Designing a three-helix minibinder against a bacterial globin domain

The target is a globin domain-containing protein from a Xanthomonadales bacterium.

Target sequence: MDKTAESPALPLSVEQIAQLRTGFKLAVSDLDRFAEHFYGRLFELAPEARALFGGDLGMQRQKFAQTLSTVLAWLEQPAMVAPELRQLGARHVHYGTRPQHYAVVGEALLVTLLQALPPDQQAALRPLWQQVYGWLASQMLIGASSG

Its site is mostly helical. It includes nonpolar and aromatic residues such as F53, V71, W74, Y95, V104 and L136, the histidines H92 and H101, and the charged E48, K63, E84 and R91. The binder has 94 residues and meets the site mainly through helix 3.

Starting binder: MSLYEEFEEVRREIAKDLKEYKETIDKKLRKRIIKKLEKQMDIVEELYEEAEEEGDEELKAEAIRAYIDGGLLFFFVILTMAEAEAEEEEEEEQ

Folding the sequences together gives this model.
């Protein structure tokens, strides 16, 4: 009965999550610029997606930034979040979501969030963002394999 | 029907359309899927606003889950369609 019942903990402290949220607020202070960088990088990694985003996606960039803000706030309670991410991952398998999709989105987000910041803050936040996103993706992929 | 039920129904429609799109690469179906992705995000936004107005913690948790689910779904469906289009183009060139 003594299984590892607890999900792997998010490897960041509350203070480190707060650093990420502060950096995120700076990165999205200009949503048009945020979206230009994010979609630019996304299209470098997945050029075939460019035609699908050819129209006006202004409303979607606001919702995406709000989604990320909500996720980061939610991560302040990581024990409550892990089961939810696993459930979301299981649901997303029905759309053909693959591990590469998480990697593409994660790289585009990482670059976009960091390049909006001064270089010293980029160096400080890169490992934190990599740990948070890596943990988030791992929880969703665990759910996808269990579903 | 509740907003959460509407969200779930639109998601099921997207899944069905996406399966057909992967087989057909039909541009009209692609456009329809993109519109449904936008619609589900509008429903999610409305659900979140409703939960905030009522102050119900269970509704708020549900809205947060839907918000994250729908936001991620948008990108994953788009990437899936783009990969299917790229595979179709490669087969035609060979």

All structures and effects on binding here are computed predictions, not measurements. Every mutation is in the binder, and each mutant is made from the best design so far.

1. Problem. D69, in helix 3, touches target L88, forms a salt bridge with target R91 and hydrogen-bonds to target H92. If D69S were the only difference from the starting design, would predicted binding remain the same?

Solution. Yes, about the same, and the starting design stays. S69 only grazes target L88 and R91. New contacts from binder K22 to target H94 and Y95 may offset the loss.

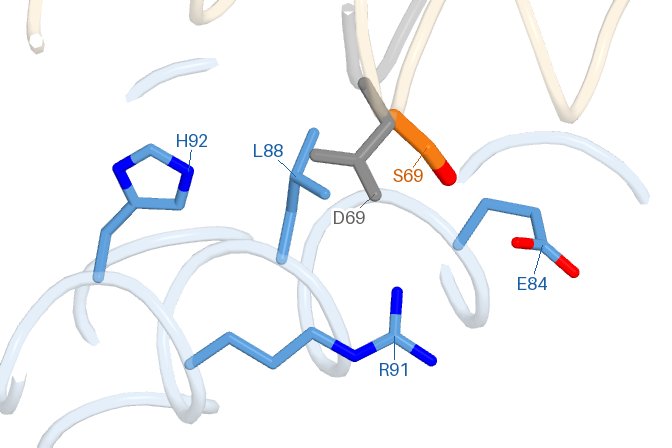
D69S near target E84, L88, R91 and H92, with the old side chain gray, the new one orange and target residues blue. Dashes in these pictures mark polar contacts in a single prediction; only those that persist from model to model count as bonds in the text.

2. Problem. E38, in helix 2, brushes target Q60 and K63, while F74, in helix 3, rests against target F53 and Q60. Is the E38Y/F74R mutant predicted to bind more tightly or more loosely?

Solution. Neither; it is predicted to bind about as well and is not adopted. Y38 hydrogen-bonds to the backbone of target F53 and D56, and R74 still touches F53. Binder D42 loses its salt bridge to target K63, so gains and losses may cancel.

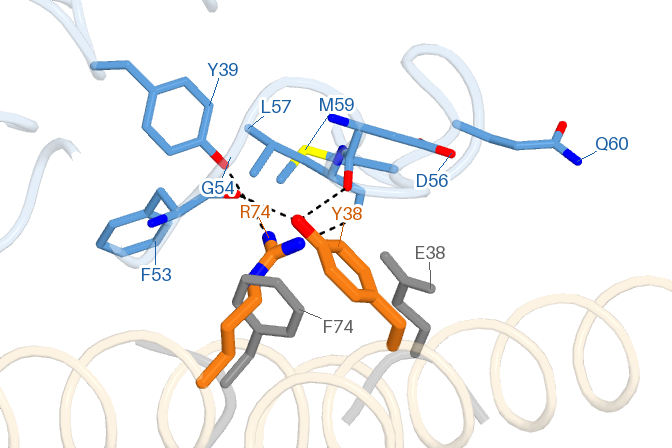
E38Y and F74R near target F53, D56, L57 and Q60.

3. Problem. L79, in helix 3, lies against target H101 and V104. L79F: keep or toss, going by predicted binding?

Solution. Toss; predicted binding worsens. The mutant cannot be placed reliably on the target, so its contacts are unknown. A rigid ring may be too bulky here.

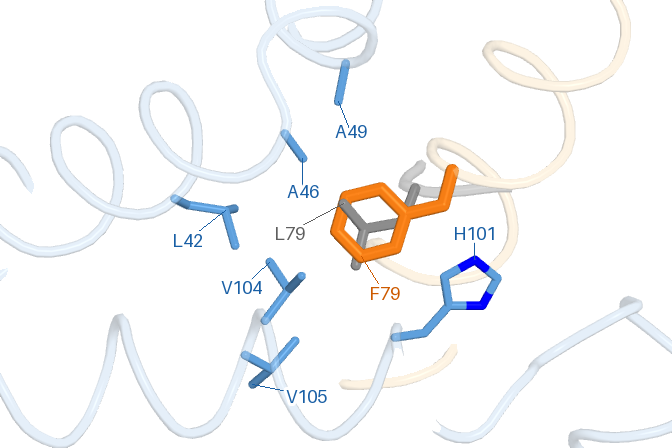
L79F near target L42, H101, V104 and V105.

4. Problem. L79T puts a small polar residue in place of that leucine, beside target H101 and V104. Would this mutant be preferred for engaging the target in the model?

Solution. No, the starting design is predicted to bind far better. Again no reliable arrangement emerges. Threonine probably underfills a greasy space and brings an unwelcome hydroxyl. Together, the two mutants suggest a need for leucine's size and shape.

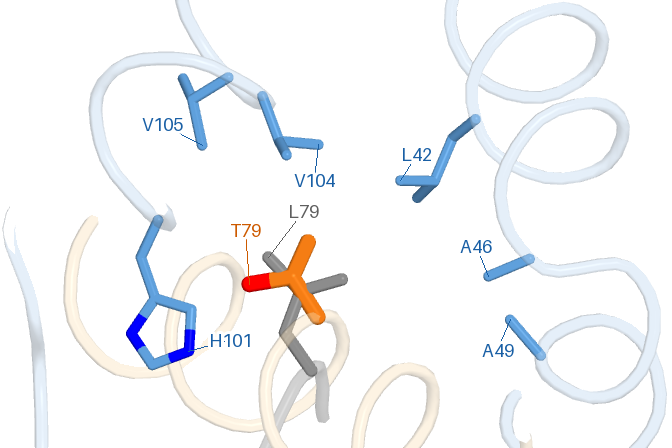
L79T near target L42, H101, V104 and V105.

5. Problem. In helix 1, Y4 has no lasting target contact, while R11 hydrogen-bonds to target Y95 and sits near the similarly charged target R91. With Y4F and R11Q, would predicted binding remain the same?

Solution. Yes, roughly, and neither mutation is kept. F4 also stays clear of the target. Q11 trades the repulsion for a hydrogen bond to target R91, but binder E8 loses its salt bridge there, perhaps evening things out.

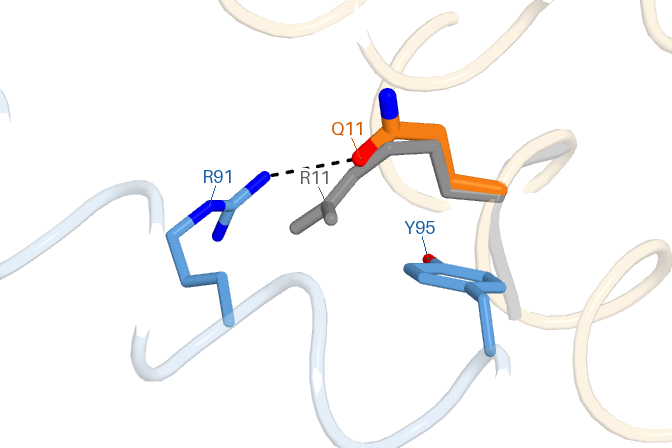
R11Q beside target R91 and Y95.

6. Problem. L72, in helix 3, touches target M140. Does the model have L72F binding more tightly or more loosely?

Solution. More tightly, in the prediction, and it becomes the best design so far. F72 contacts target L136 instead. The larger ring probably fills this hydrophobic space more completely.

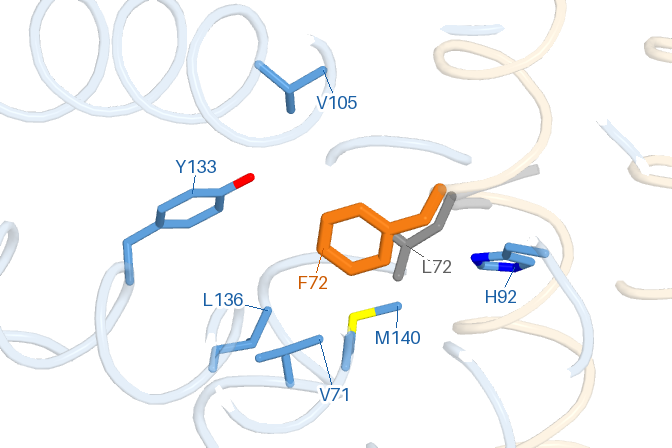
L72F among target V71, H92, V105, L136 and M140.

7. Problem. A15, in helix 1, sits against target Y95. A15V: keep or toss, on expected binding?

Solution. Toss; expected binding worsens. V15 touches target H94 and Y95, but binder R11 and I14 lose contacts with Y95. The branched side chain may nudge helix 1 away from the ring.

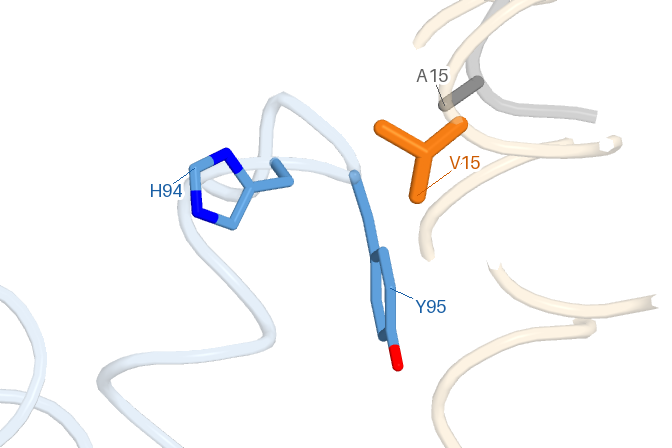
A15V beside target H94 and Y95.

8. Problem. In helix 3, I64 touches target T70 and W74, and M81 skims target L52. Would the model prefer I64R/M81Y to the best design so far?

Solution. No, the best design so far is predicted to bind far better. Y81 settles against target L52, while R64 keeps T70 but loses W74. Leaving that tryptophan may be costly, though neither mutation is tested alone.

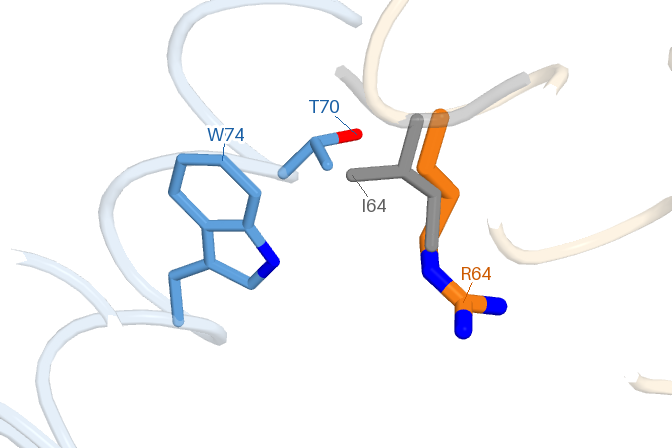
I64R beside target T70 and W74.

9. Problem. F76, in helix 3, nestles among target H92, T97, H101, Y102 and V105. If F76L were the only change, would predicted binding remain the same?

Solution. No, it is predicted to decrease. L76 keeps the other neighbors but no longer reaches target V105. This largely aromatic pocket seems to suit the longer, flatter phenylalanine.

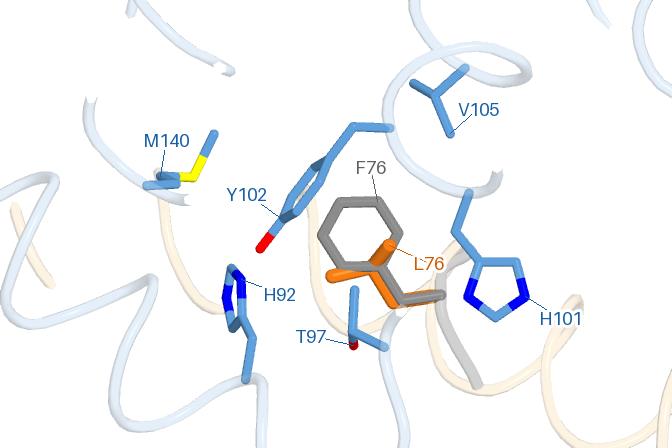
F76L among target H92, T97, H101, Y102 and V105.

10. Problem. D42, in helix 2, forms a salt bridge with target K63, and A82, in helix 3, lies against target E48 and A49. Is D42W/A82F expected to bind more tightly or more loosely?

Solution. Much more loosely, by the prediction, with no trustworthy placement on the target. Tryptophan cannot form the salt bridge, and phenylalanine may not fit where alanine did. Either or both could be responsible.

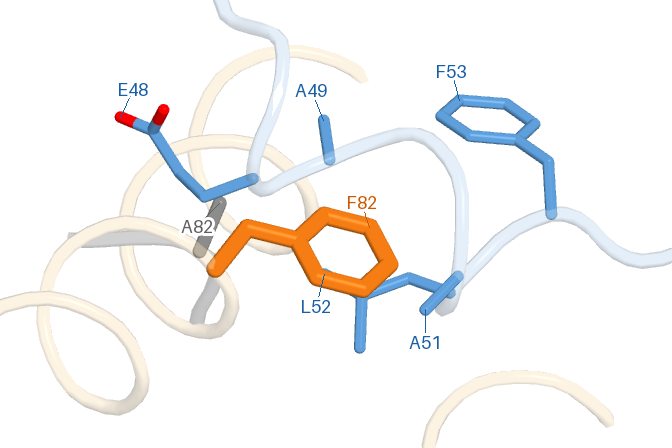
A82F near target E48, A49 and L52, with the mutant laid onto the earlier design's pose.

11. Problem. F7, in helix 1, makes no consistent target contact, and E38 now touches target Q60. F7Q with E38H: keep or toss, on computed binding?

Solution. Toss; computed binding worsens greatly. H38 adds a hydrogen bond to target Q60, and Q7 stays off the target, so the local contacts do not explain the drop. Binder E8 and R11 lose interactions with target R91 and Y95, hinting that F7 may help position helix 1.

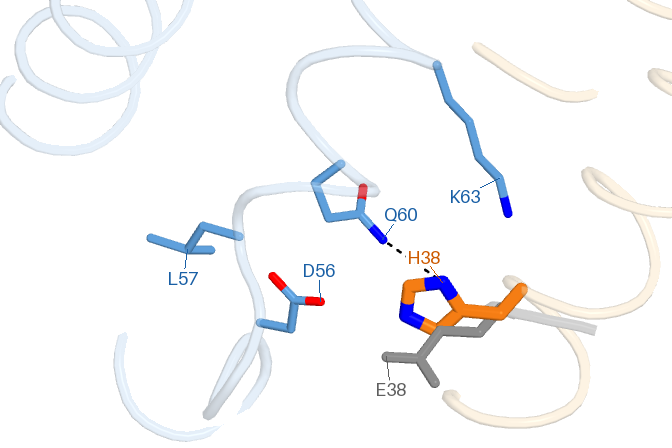
E38H near target D56, L57, Q60 and K63.

12. Problem. M41, in helix 2, lies along target K63, and F72 touches target L136. Would M41E/F72L be preferred for engaging the target in the model?

Solution. No, the best design so far is predicted to bind far better. E41 touches target K63 and makes a backbone hydrogen bond with it, but no salt bridge. L72 contacts target H92 and M140 instead of L136. Undoing L72F probably explains part of the loss, and M41E may add to it.

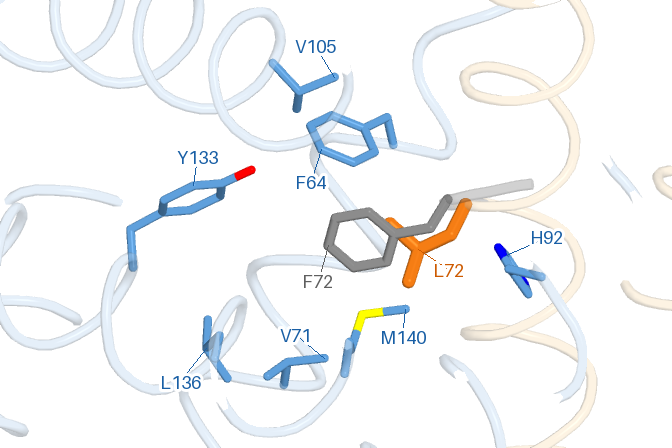
F72L among target V71, H92, L136 and M140.

13. Problem. In helix 3, L73 touches target H92 and Y95, and T80 hydrogen-bonds to the backbone of that tyrosine. With L73A and T80I, would predicted binding remain the same?

Solution. No, it is predicted to increase, and both mutations are carried forward with L72F. A73 touches only target Y95, while I80 lies against target Y95, G96 and H101. Broader nonpolar contact may outweigh the lost hydrogen bond, and alanine may make room, but their shares cannot be separated.

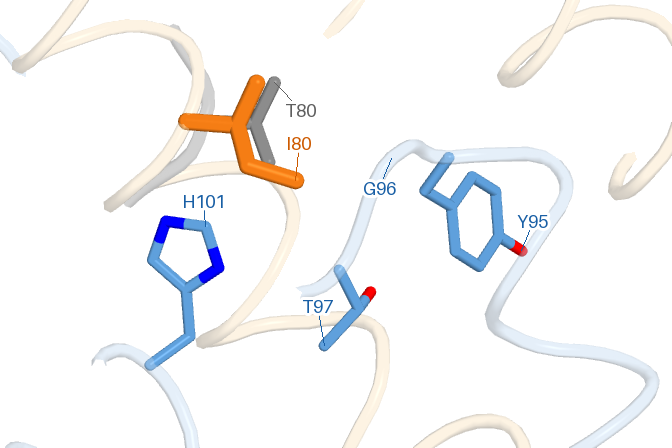
T80I beside target Y95, G96, T97 and H101.

14. Problem. E38 now only grazes target D56 and Q60, and A73 touches target Y95. Is E38A/A73F modelled to bind more tightly or more loosely?

Solution. More loosely, unfortunately, in the model. A38 touches target Q60 and F73 reaches target H92 and Y95, but binder I14 and L18 lose Y95. The new ring may crowd out helix 1, although E38A could also contribute.

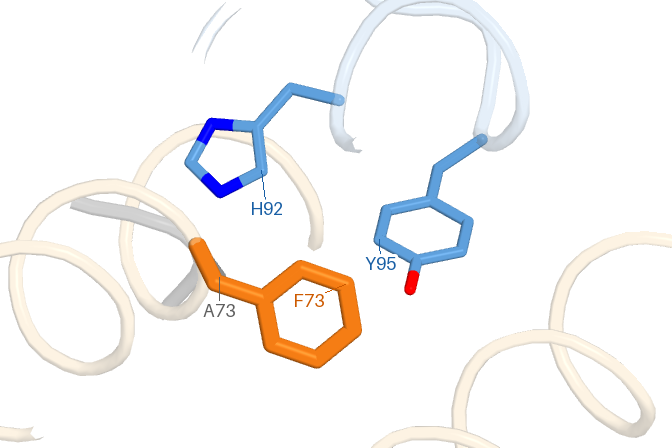
A73F beside target H92 and Y95.

15. Problem. R11 now rests against target R91, positive charge beside positive charge. R11G: keep or toss, on predicted binding?

Solution. Either; predicted binding is essentially unaffected, and R11 stays. G11 just brushes target Y95. Contact and repulsion vanish together, which suggests, as the R11Q-containing mutant does, that this arginine contributes little overall.

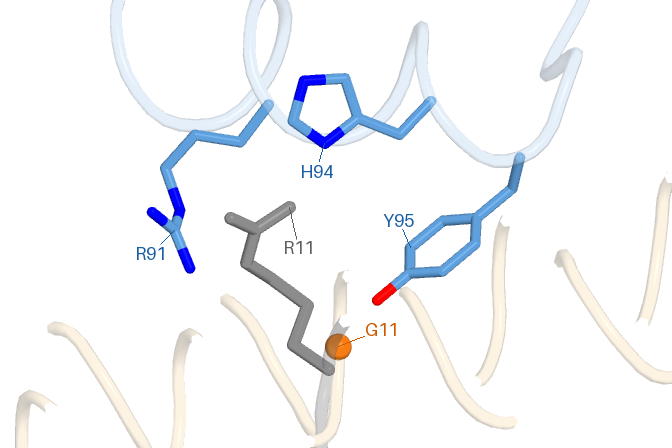
R11G near target R91, H94 and Y95.

16. Problem. F7 now skims target R91, while D69 retains its contacts with target L88, R91 and H92. Would the model prefer F7Y/D69N?

Solution. No, the best design so far is predicted to bind far better. Y7 still only skims target R91. N69 keeps target L88 and a hydrogen bond to H92 but loses the salt bridge. D69S lost that bridge harmlessly in an earlier design, so the cause may instead be F7Y, asparagine's fit or the changed surroundings.

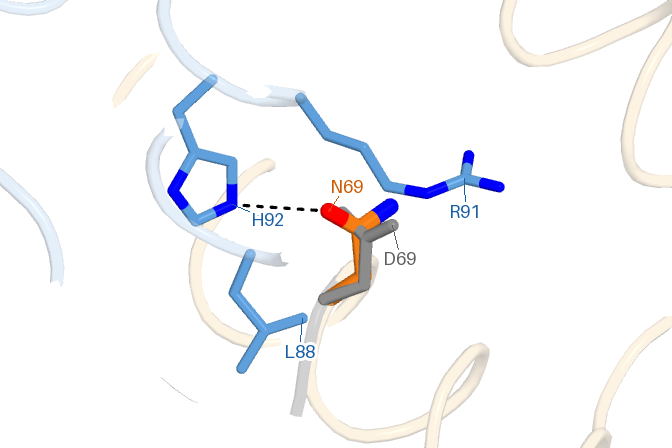
D69N beside target L88, R91 and H92.

17. Problem. In helix 2, K31 has no stable target contact and E45 lightly touches target K63. With K31R and E45D, would predicted binding remain the same?

Solution. Yes, about the same, and neither is adopted. R31 stays off the target, and D45 forms a salt bridge with target K63. That gain may be balanced by the loss of binder E8's bridge to target R91.

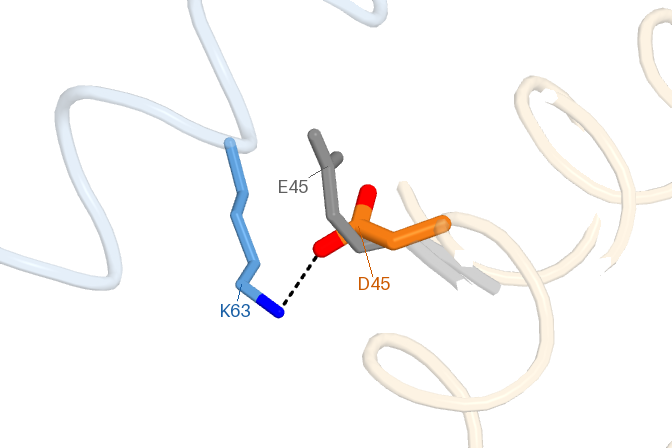
E45D beside target K63.

18. Problem. In helix 3, A61 makes no lasting target contact, and I64 touches target T70 and W74. Is A61F/I64S predicted to bind more tightly or more loosely?

Solution. Much more tightly, by the prediction, and both mutations are kept. F61 lies against target W74 and E84, while S64 touches W74 and hydrogen-bonds to it. Binder F72 also gains contact with target V71. Serine may leave room for the two aromatic rings to meet, but the credit belongs to the pair.

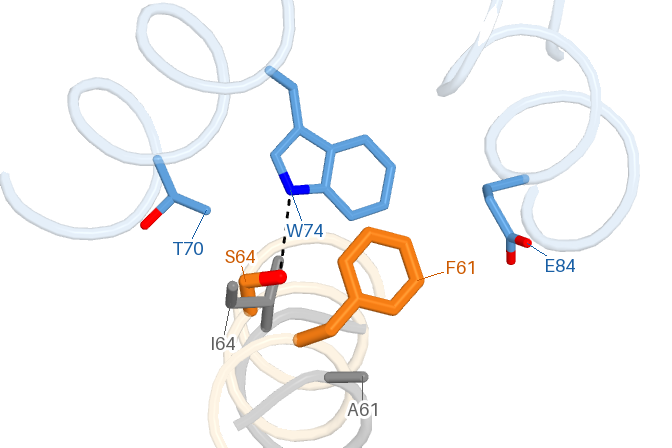
A61F and I64S beside target T70, W74 and E84.

This last mutant is the best overall. It carries A61F, I64S, L72F, L73A and T80I, has a confidently modelled interface and is predicted to bind far better than the start.

Final binder: MSLYEEFEEVRREIAKDLKEYKETIDKKLRKRIIKKLEKQMDIVEELYEEAEEEGDEELKFEASRAYIDGGFAFFFVILIMAEAEAEEEEEEEQ

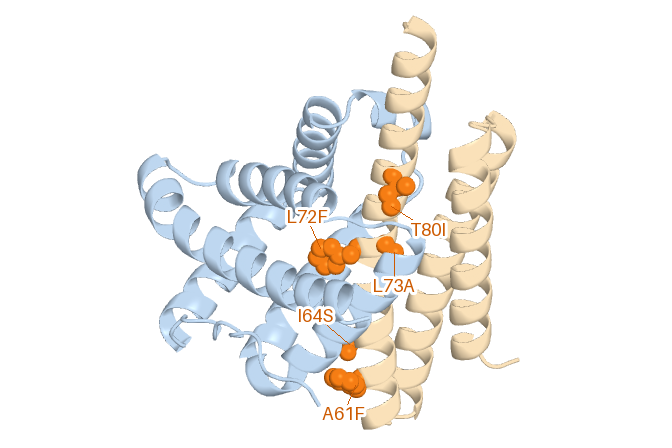
The final complex, with the target pale blue, the binder pale orange and side chains that differ from the start as orange spheres.

The predictions favor a binder whose helix 3 presents a closely fitted, mostly nonpolar face. They favor phenylalanine at binder position 72, toward target V71 and L136; phenylalanine at 76, among target H92, H101, Y102 and V105; and leucine at 79, beside target V104. They also favor two pairings: aromatic F61 with small, polar S64 at target W74, and small A73 with nonpolar I80 at target Y95. Binder I68 and F75 make broad hydrophobic contacts, though neither is varied.

Individual salt bridges appear to matter less, and binder position 11 is tolerant. The predictions disfavor valine at binder position 15, leucine at 76, and phenylalanine or threonine at 79. On the weaker evidence of double mutants, they also argue against replacing binder F7 or putting glutamate at 41, arginine at 64, asparagine at 69 or large rings at 42, 73, 81 and 82.